# A minibinder against a bacterial GNAT family N-acetyltransferase

The binder covers a surface of this acetyltransferase where exposed strands lie between acidic helices and loops bearing aromatic side chains. The structures are modelled rather than measured, and every effect on binding is a prediction drawn from them.

Target sequence: MRRYESRDLESVVEVFRSNIPKYFTPGEESELREFLEKEAEEYYVAETGGEIIGAGGVALNKDQTVSLCWGMIRADHLGTGKGLELTEFRIQKAQEKYGLLPIVISTSQHTQGFYEKLGFQMTKHVPEGFGPGIDICEMRLNVSTTDTHR

Starting binder, 94 residues: MTLEEAERKYRELSEEEQEEALLRALYLFFRKSDRKEIDKMTPEEIAERILEEAKNAPPSLETIAVQRYYEDPEKRKYMLKEIEELRNSRSYLR

Predicted complex (target, then binder):
Amino acid sequence: MRRYESRDLESVVEVFRSNIPKYFTPGEESELREFLEKEAEEYYVAETGGEIIGAGGVALNKDQTVSLCWGMIRADHLGTGKGLELTEFRIQKAQEKYGLLPIVISTSQHTQGFYEKLGFQMTKHVPEGFGPGIDICEMRLNVSTTDTHR
Amino acid sequence: MTLEEAERKYRELSEEEQEEALLRALYLFFRKSDRKEIDKMTPEEIAERILEEAKNAPPSLETIAVQRYYEDPEKRKYMLKEIEELRNSRSYLR
Repeated sequence: MRRYESRDLESVVEVFRSNIPKYFTPGEESELREFLEKEAEEYYVAETGGEIIGAGGVALNKDQTVSLCWGMIRADHLGTGKGLELTEFRIQKAQEKYGLLPIVISTSQHTQGFYEKLGFQMTKHVPEGFGPGIDICEMRLNVSTTDTHR
Repeated sequence: MTLEEAERKYRELSEEEQEEALLRALYLFFRKSDRKEIDKMTPEEIAERILEEAKNAPPSLETIAVQRYYEDPEKRKYMLKEIEELRNSRSYLR
């Protein structure tokens, strides 16, 4: 993993596009581009053989939670453990920078199971919240009072 | 769709479905908004802007939901709570 840089914009958009229509809608491309141009500070890319095959970030929120934002793996690398590697990297980054704050994500019903296996629990479900056929699944990972940090 | 059609379809929704339509409208608003501007606004100011946009948009289940939640005192409390959470948690980010 390395930090995202503005020269990576189109490569990250190609990763996003490889996830249409199952994980994202075409209309979300403009939202991603605006995020990358205006809001991406703790955003990272995964490279293999000089190619960007994944991207994702973290963001501290006013309510003292940390969002995992715009996480994606290029379609030809799905199911290879790269998604898990990216997610674990972002969780570690969140904890290194912000401590043991709750970690949240807004994801689709298609990736809900992946995050559940990592201990995330759904806190809100909005049918078709991202558009037709794609729900908003808000999920949260808490550090348990019995499962204290390092 | 016409306003009359949107109002009829909205009334046919369950209470849960009406709430879902509201939430879709709120999430869309925040996704399209300028974060720097939103950070300076109260939940009440944000709700008023969302309402104004809904009144000026083509009628839909979402635009009707915004208007109905804003005009009912108890539903407005819920709308304001959800707006505050979205502003503070940025849970509208993918």

Each mutant alters the binder and is compared with the parent, the best design so far.

## R35G and R94Y

Binder Arg35 pairs with target Glu39, while Arg94 lies against target Phe24, Trp70 and Phe130 and pairs with Glu28. The predicted verdict on this mutant is weaker binding. Gly35 makes no steady contact; Tyr94 keeps the aromatic packing but offers Glu28 only a hydrogen bond. Losing cations beside an acidic surface is the likely cost.

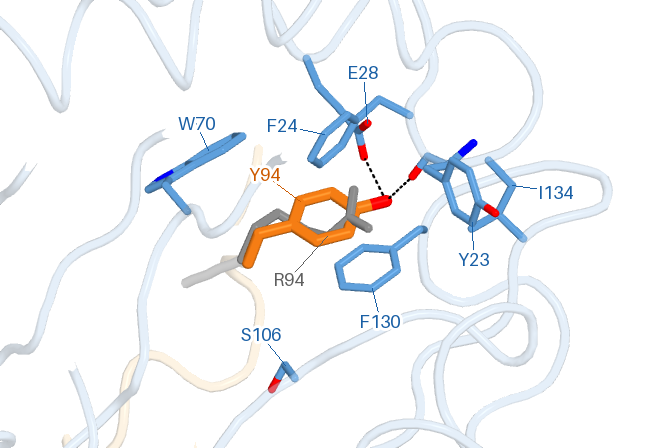
R94Y near target Phe24, Glu28, Trp70 and Phe130, with the old side chain gray, the new orange and the target's residues blue. Throughout, dashed lines are the polar contacts of just the one model drawn; the description keeps to bonds found in a majority of the models.

## L86M and R87K

Binder Leu86 has no steady contact, and Arg87 sits near the like-charged target Lys62. The predicted effect is to leave binding about as it is, and the parent stays. Met86 also makes no steady contact, and Lys87 preserves the charge.

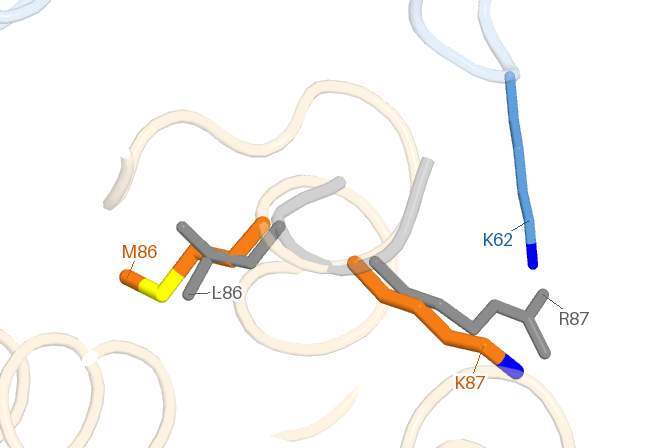
R87K and L86M, shown with target Lys62.

## E20D and E85K

Binder Glu20 rests on target Pro127, and Glu85 grazes target Lys124. These mutations tighten the modelled hold, giving a new parent. Asp20 still rests on Pro127 and Lys85 has no steady partner, so the contacts do not explain the gain.

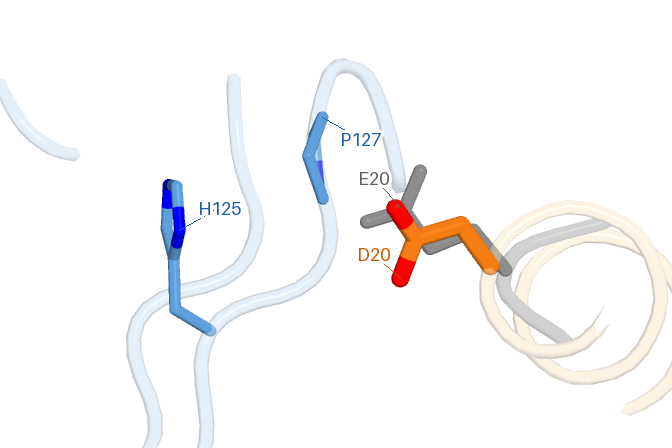
E20D beside target His125 and Pro127.

## R31I, R90H and L93F

Binder Arg31 pairs with target Glu31 and touches Phe130. Arg90 hydrogen-bonds to target Asn61 and the Leu60 backbone, and Leu93 sits against target Phe35 and Cys69. Carrying these mutations, the binder forms a weaker predicted interaction than the parent. Ile31 keeps only Phe130, while His90 and Phe93 make glancing contacts. Any of these losses could contribute.

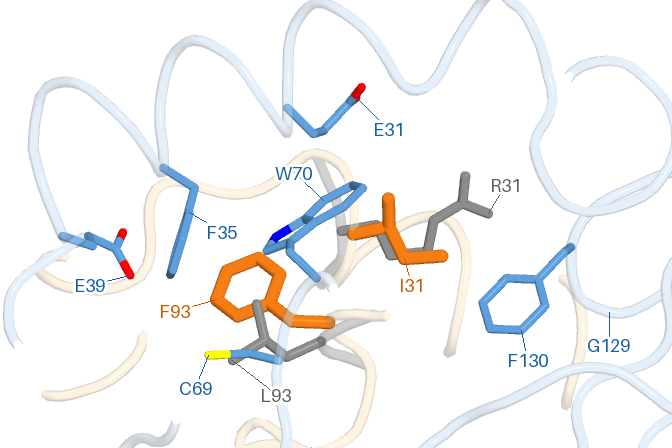
R31I and L93F among target Glu31, Phe35, Cys69 and Phe130.

## N88D, Y92Q and R94F

Binder Asn88 makes backbone hydrogen bonds with target Lys62 and Asp63, Tyr92 brushes target Phe130, and Arg94 joins the aromatic cluster to target Glu28. Our model estimates greatly diminished binding. Asp88 loses Asp63, Gln92 meets target Trp70, and Phe94 leaves Glu28 and Trp70, bonding instead to the target's Ser106 backbone. The binder's tail rearranges, plausibly because a ring cannot replace arginine's polar bonds.

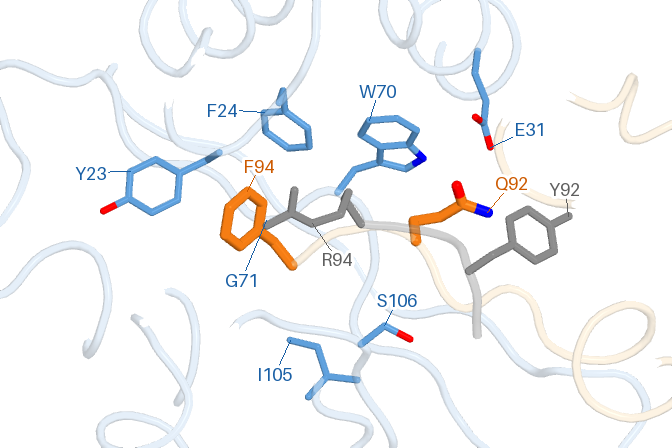
R94F and Y92Q near target Tyr23, Phe24, Trp70 and Ser106, with the old binder laid onto the new pose.

## R24G, D39N and N88R

Binder Arg24 hydrogen-bonds to the target's Pro127 backbone and lies on Gly129. Asp39 pairs with target Lys62, which Asn88 also leans on. One would expect this mutant to bind far more weakly. Gly24 scarcely reaches the target, Asn39 trades a salt bridge for a hydrogen bond, and Arg88 keeps the backbone bonds but loses the packing. Two separate patches probably loosen at once.

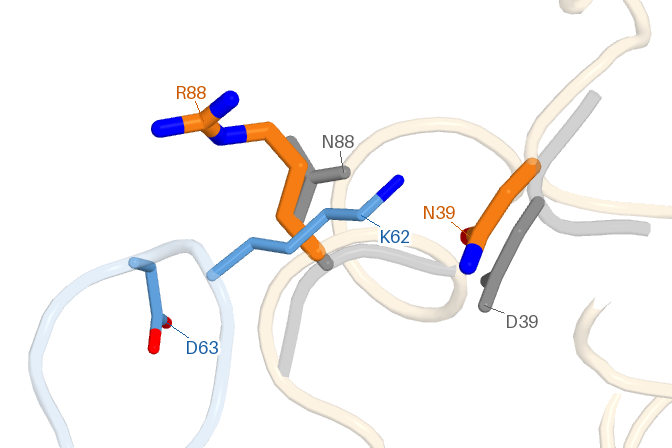
N88R and D39N beside target Lys62 and Asp63.

## Y27V, S89K and R90L

Binder Tyr27 covers target Ile136 and hydrogen-bonds to Glu138, while Ser89 and Arg90 bond to target Asn61. The prediction here is weaker binding. Val27 retains only Ile136, Lys89 merely rests on Asn61, and Leu90 has no steady contact. Neighbouring binder Ser91 loses its bonds too, suggesting that these polar contacts support one another.

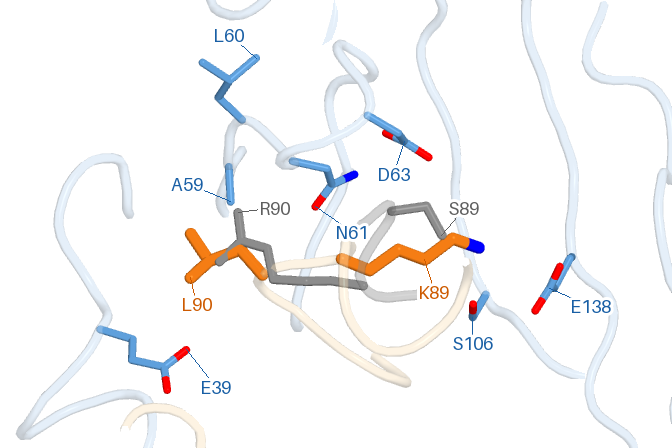
S89K and R90L near target Leu60, Asn61 and Asp63.

## L23A, R31M and R90E

Binder Leu23 touches target Val126, Arg31 pairs with target Glu31, and Arg90 bonds to target Leu60 and Asn61. The computed effect is to weaken binding sharply. Ala23 still meets Val126, but Met31 keeps only target Phe130 and Glu90 loses the hydrogen bonds. Methionine has reach without charge, and glutamate cannot donate to a backbone carbonyl, which may explain the drop.

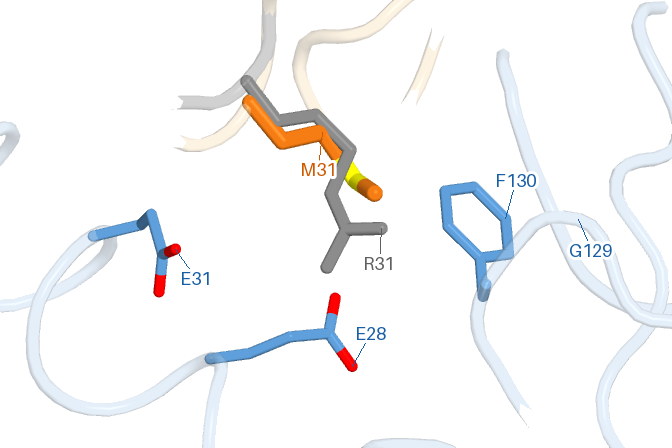
R31M near target Glu28, Glu31 and Phe130.

## D20R, R24E and R35Y

Binder Asp20 and Arg24 contact target Pro127, and Arg35 pairs with target Glu39. These mutations leave the predicted hold much looser. Arg20 has no steady contact, Glu24 only skims Pro127, and Tyr35 hardly reaches Glu39. Losing a backbone hydrogen bond and a salt bridge together is a likely cause.

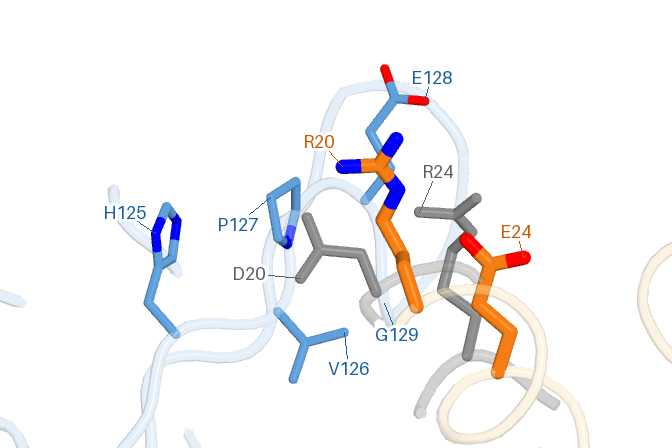
R24E and D20R along target His125 to Gly129.

## L23K, R90Q and S91N

Binder Leu23 touches target Val126, Arg90 bonds to target Leu60 and Asn61, and Ser91 bonds to target Ser106 and Glu138. With these mutations, the modelled interaction is weaker than the parent's. Lys23 keeps Val126, but Gln90 loses Leu60. Asn91 reaches target Val104 and Ile105 while dropping the Glu138 hydrogen bond. The added packing apparently fails to offset the other changes.

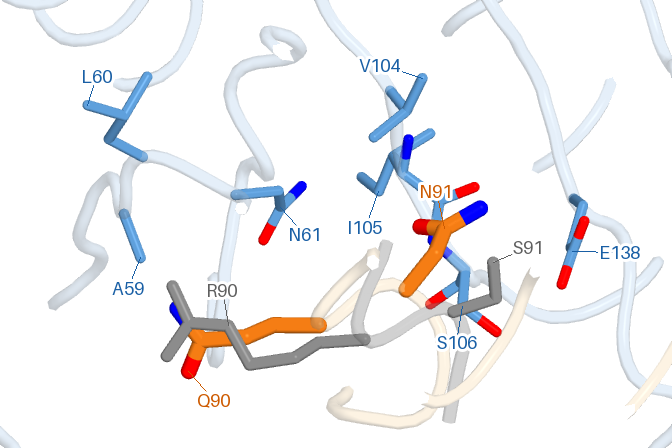
R90Q and S91N near target Leu60, Asn61, Ser106 and Glu138.

## R24K and D39N

Binder Arg24 bonds to the target's Pro127 backbone, and Asp39 pairs with target Lys62. Our model estimates reduced binding. Lys24 only brushes the loop, and Asn39 again makes a neutral hydrogen bond. Charge alone seems not to reproduce arginine's contact, though the lost Lys62 salt bridge could equally be responsible.

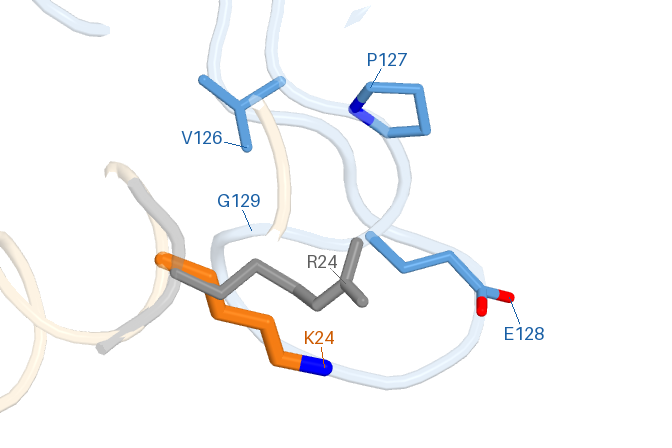
R24K beside target Val126 to Gly129.

## R31N, S89L and S91H

Binder Arg31 pairs with target Glu31, Ser89 bonds through its backbone to target Asn61, and Ser91 bonds to target Ser106 and Glu138. This mutant would be expected to bind much less tightly. Asn31 and Leu89 barely reach their former partners, and His91 moves to target Glu39. Larger side chains may displace the tail, compounding the lost salt bridge.

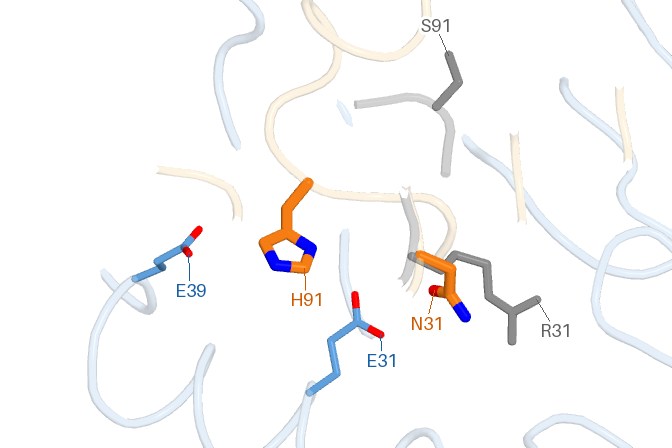
S91H and R31N with target Glu31 and Glu39, the old binder laid onto the new pose.

## D20N, R31L and L86T

Binder Asp20 rests on target Pro127, Arg31 pairs with target Glu31, and Leu86 grazes target Glu138. The predicted verdict is far weaker binding. Asn20 shifts to target Val126, Thr86 makes no steady contact, and Leu31 touches Glu31 without complementing its charge. That missing salt bridge is the likeliest cause.

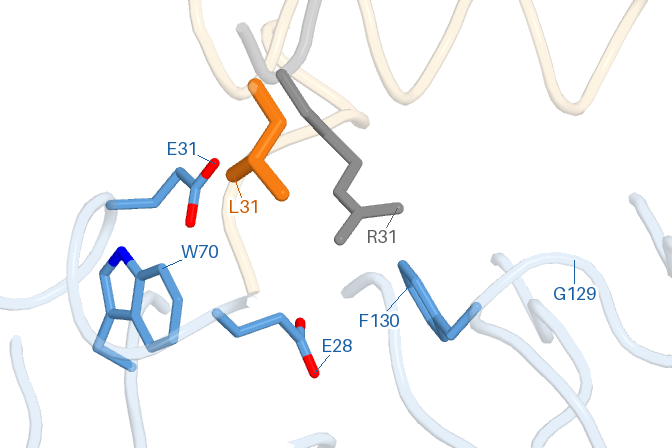
R31L near target Glu28, Glu31, Trp70 and Phe130.

## E48D, K85R and S91A

Binder Glu48 and Lys85 have no steady contacts, while Ser91 bonds to target Ser106 and Glu138. The predicted effect is to strengthen binding, and this mutant becomes the parent. Asp48 stays out of contact. Ala91 keeps the backbone bond to Ser106 and still touches Glu138, without hydrogen-bonding to it. Arg85 now pairs with Glu138 and lies against target Lys124. The new salt bridge may outweigh the nearby like charge, though no mutation is tested alone.

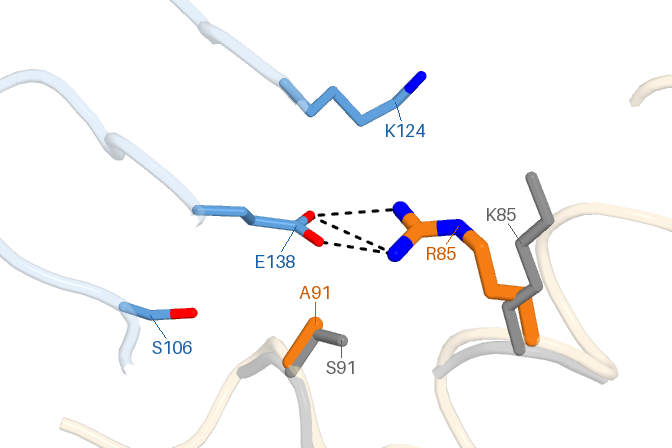
S91A and K85R near target Ser106, Lys124 and Glu138.

## R31I and R85K

Binder Arg31 pairs with target Glu31, and Arg85 with target Glu138. These mutations leave the computed hold far looser. Ile31 lies against target Glu31 and Phe130, while Lys85 remains near target Lys124 without pairing with Glu138. Losing both salt bridges probably accounts for the fall.

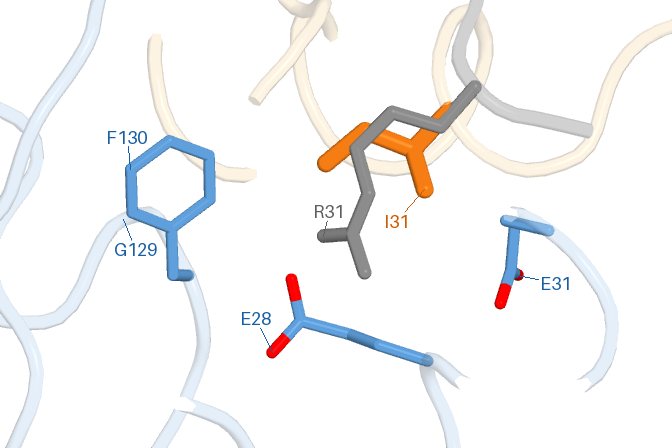
R31I near target Glu28, Glu31 and Phe130.

## Y27K and R35Y

Binder Tyr27 covers target Val126 and Ile136 and bonds to Glu138; Arg35 pairs with target Glu39. Carrying these mutations, the binder makes a weaker predicted interaction. Lys27 gains a salt bridge to Glu138 but loses Val126, and Tyr35 simply rests on Glu39. The new ion pair seems not to repay the lost ring and arginine.

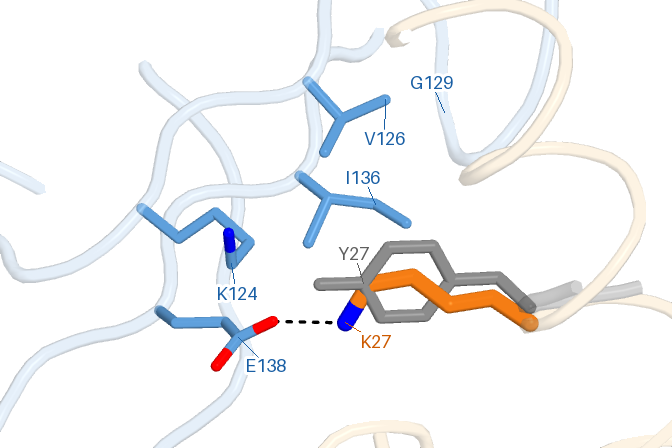
Y27K among target Val126, Ile136 and Glu138.

## R31E and E82D

Binder Arg31 pairs with target Glu31, and Glu82 skims target Lys124. Our model estimates diminished binding. Binder Asp82 has no steady contact, and the binder's new Glu31 touches target Glu31 and sits near Glu28. Repulsion probably replaces attraction.

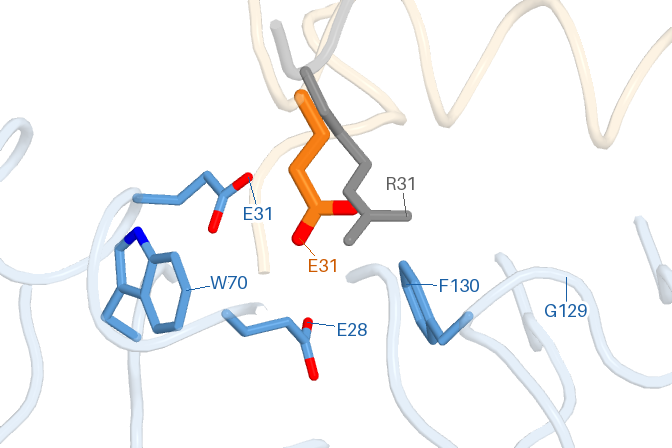
R31E near target Glu28, Glu31 and Trp70.

## The final design

The best design carries E20D, E48D, E85R and S91A relative to the start. Its predicted binding is far stronger, and its interface is modelled with confidence.

Final binder: MTLEEAERKYRELSEEEQEDALLRALYLFFRKSDRKEIDKMTPEEIADRILEEAKNAPPSLETIAVQRYYEDPEKRKYMLKEIERLRNSRAYLR

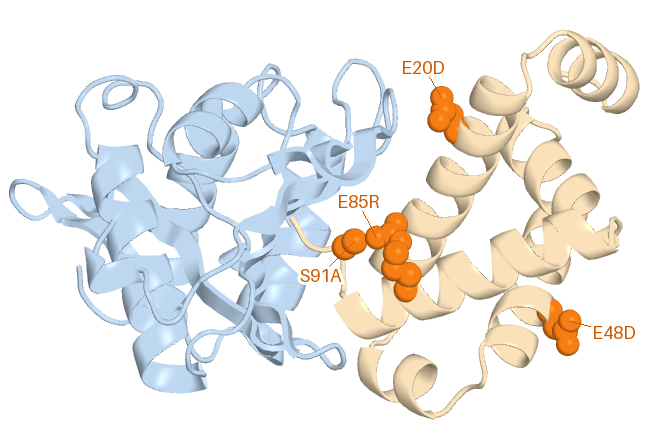
The final complex, target pale blue and binder pale orange, with side chains that differ from the start as orange spheres.

## What the target asks of a binder

The predictions favor arginines facing the target's acids: binder position 31 to Glu31, 35 to Glu39, 85 to Glu138 and 94 to Glu28. Arg31 has the most consistent support, since every mutant replacing it has weaker predicted binding, although each also carries other changes. Arg94 additionally fits the target's aromatic cluster, and binder Arg24 and Arg90 donate hydrogen bonds to the target's backbone.

The models also favor binder Tyr27 over target Val126 and Ile136, Asp39 opposite target Lys62, and Leu93 against target Phe35 and Cys69. Binder residues 88 to 91 should preserve their backbone hydrogen bonds, with small side chains at 89 and 91. Conservative changes at 86 and 87 appear tolerated. The predictions argue against neutralizing or reversing the paired charges, adding bulk at 89 or 91, and assuming that lysine can stand in for arginine at 24 or 85.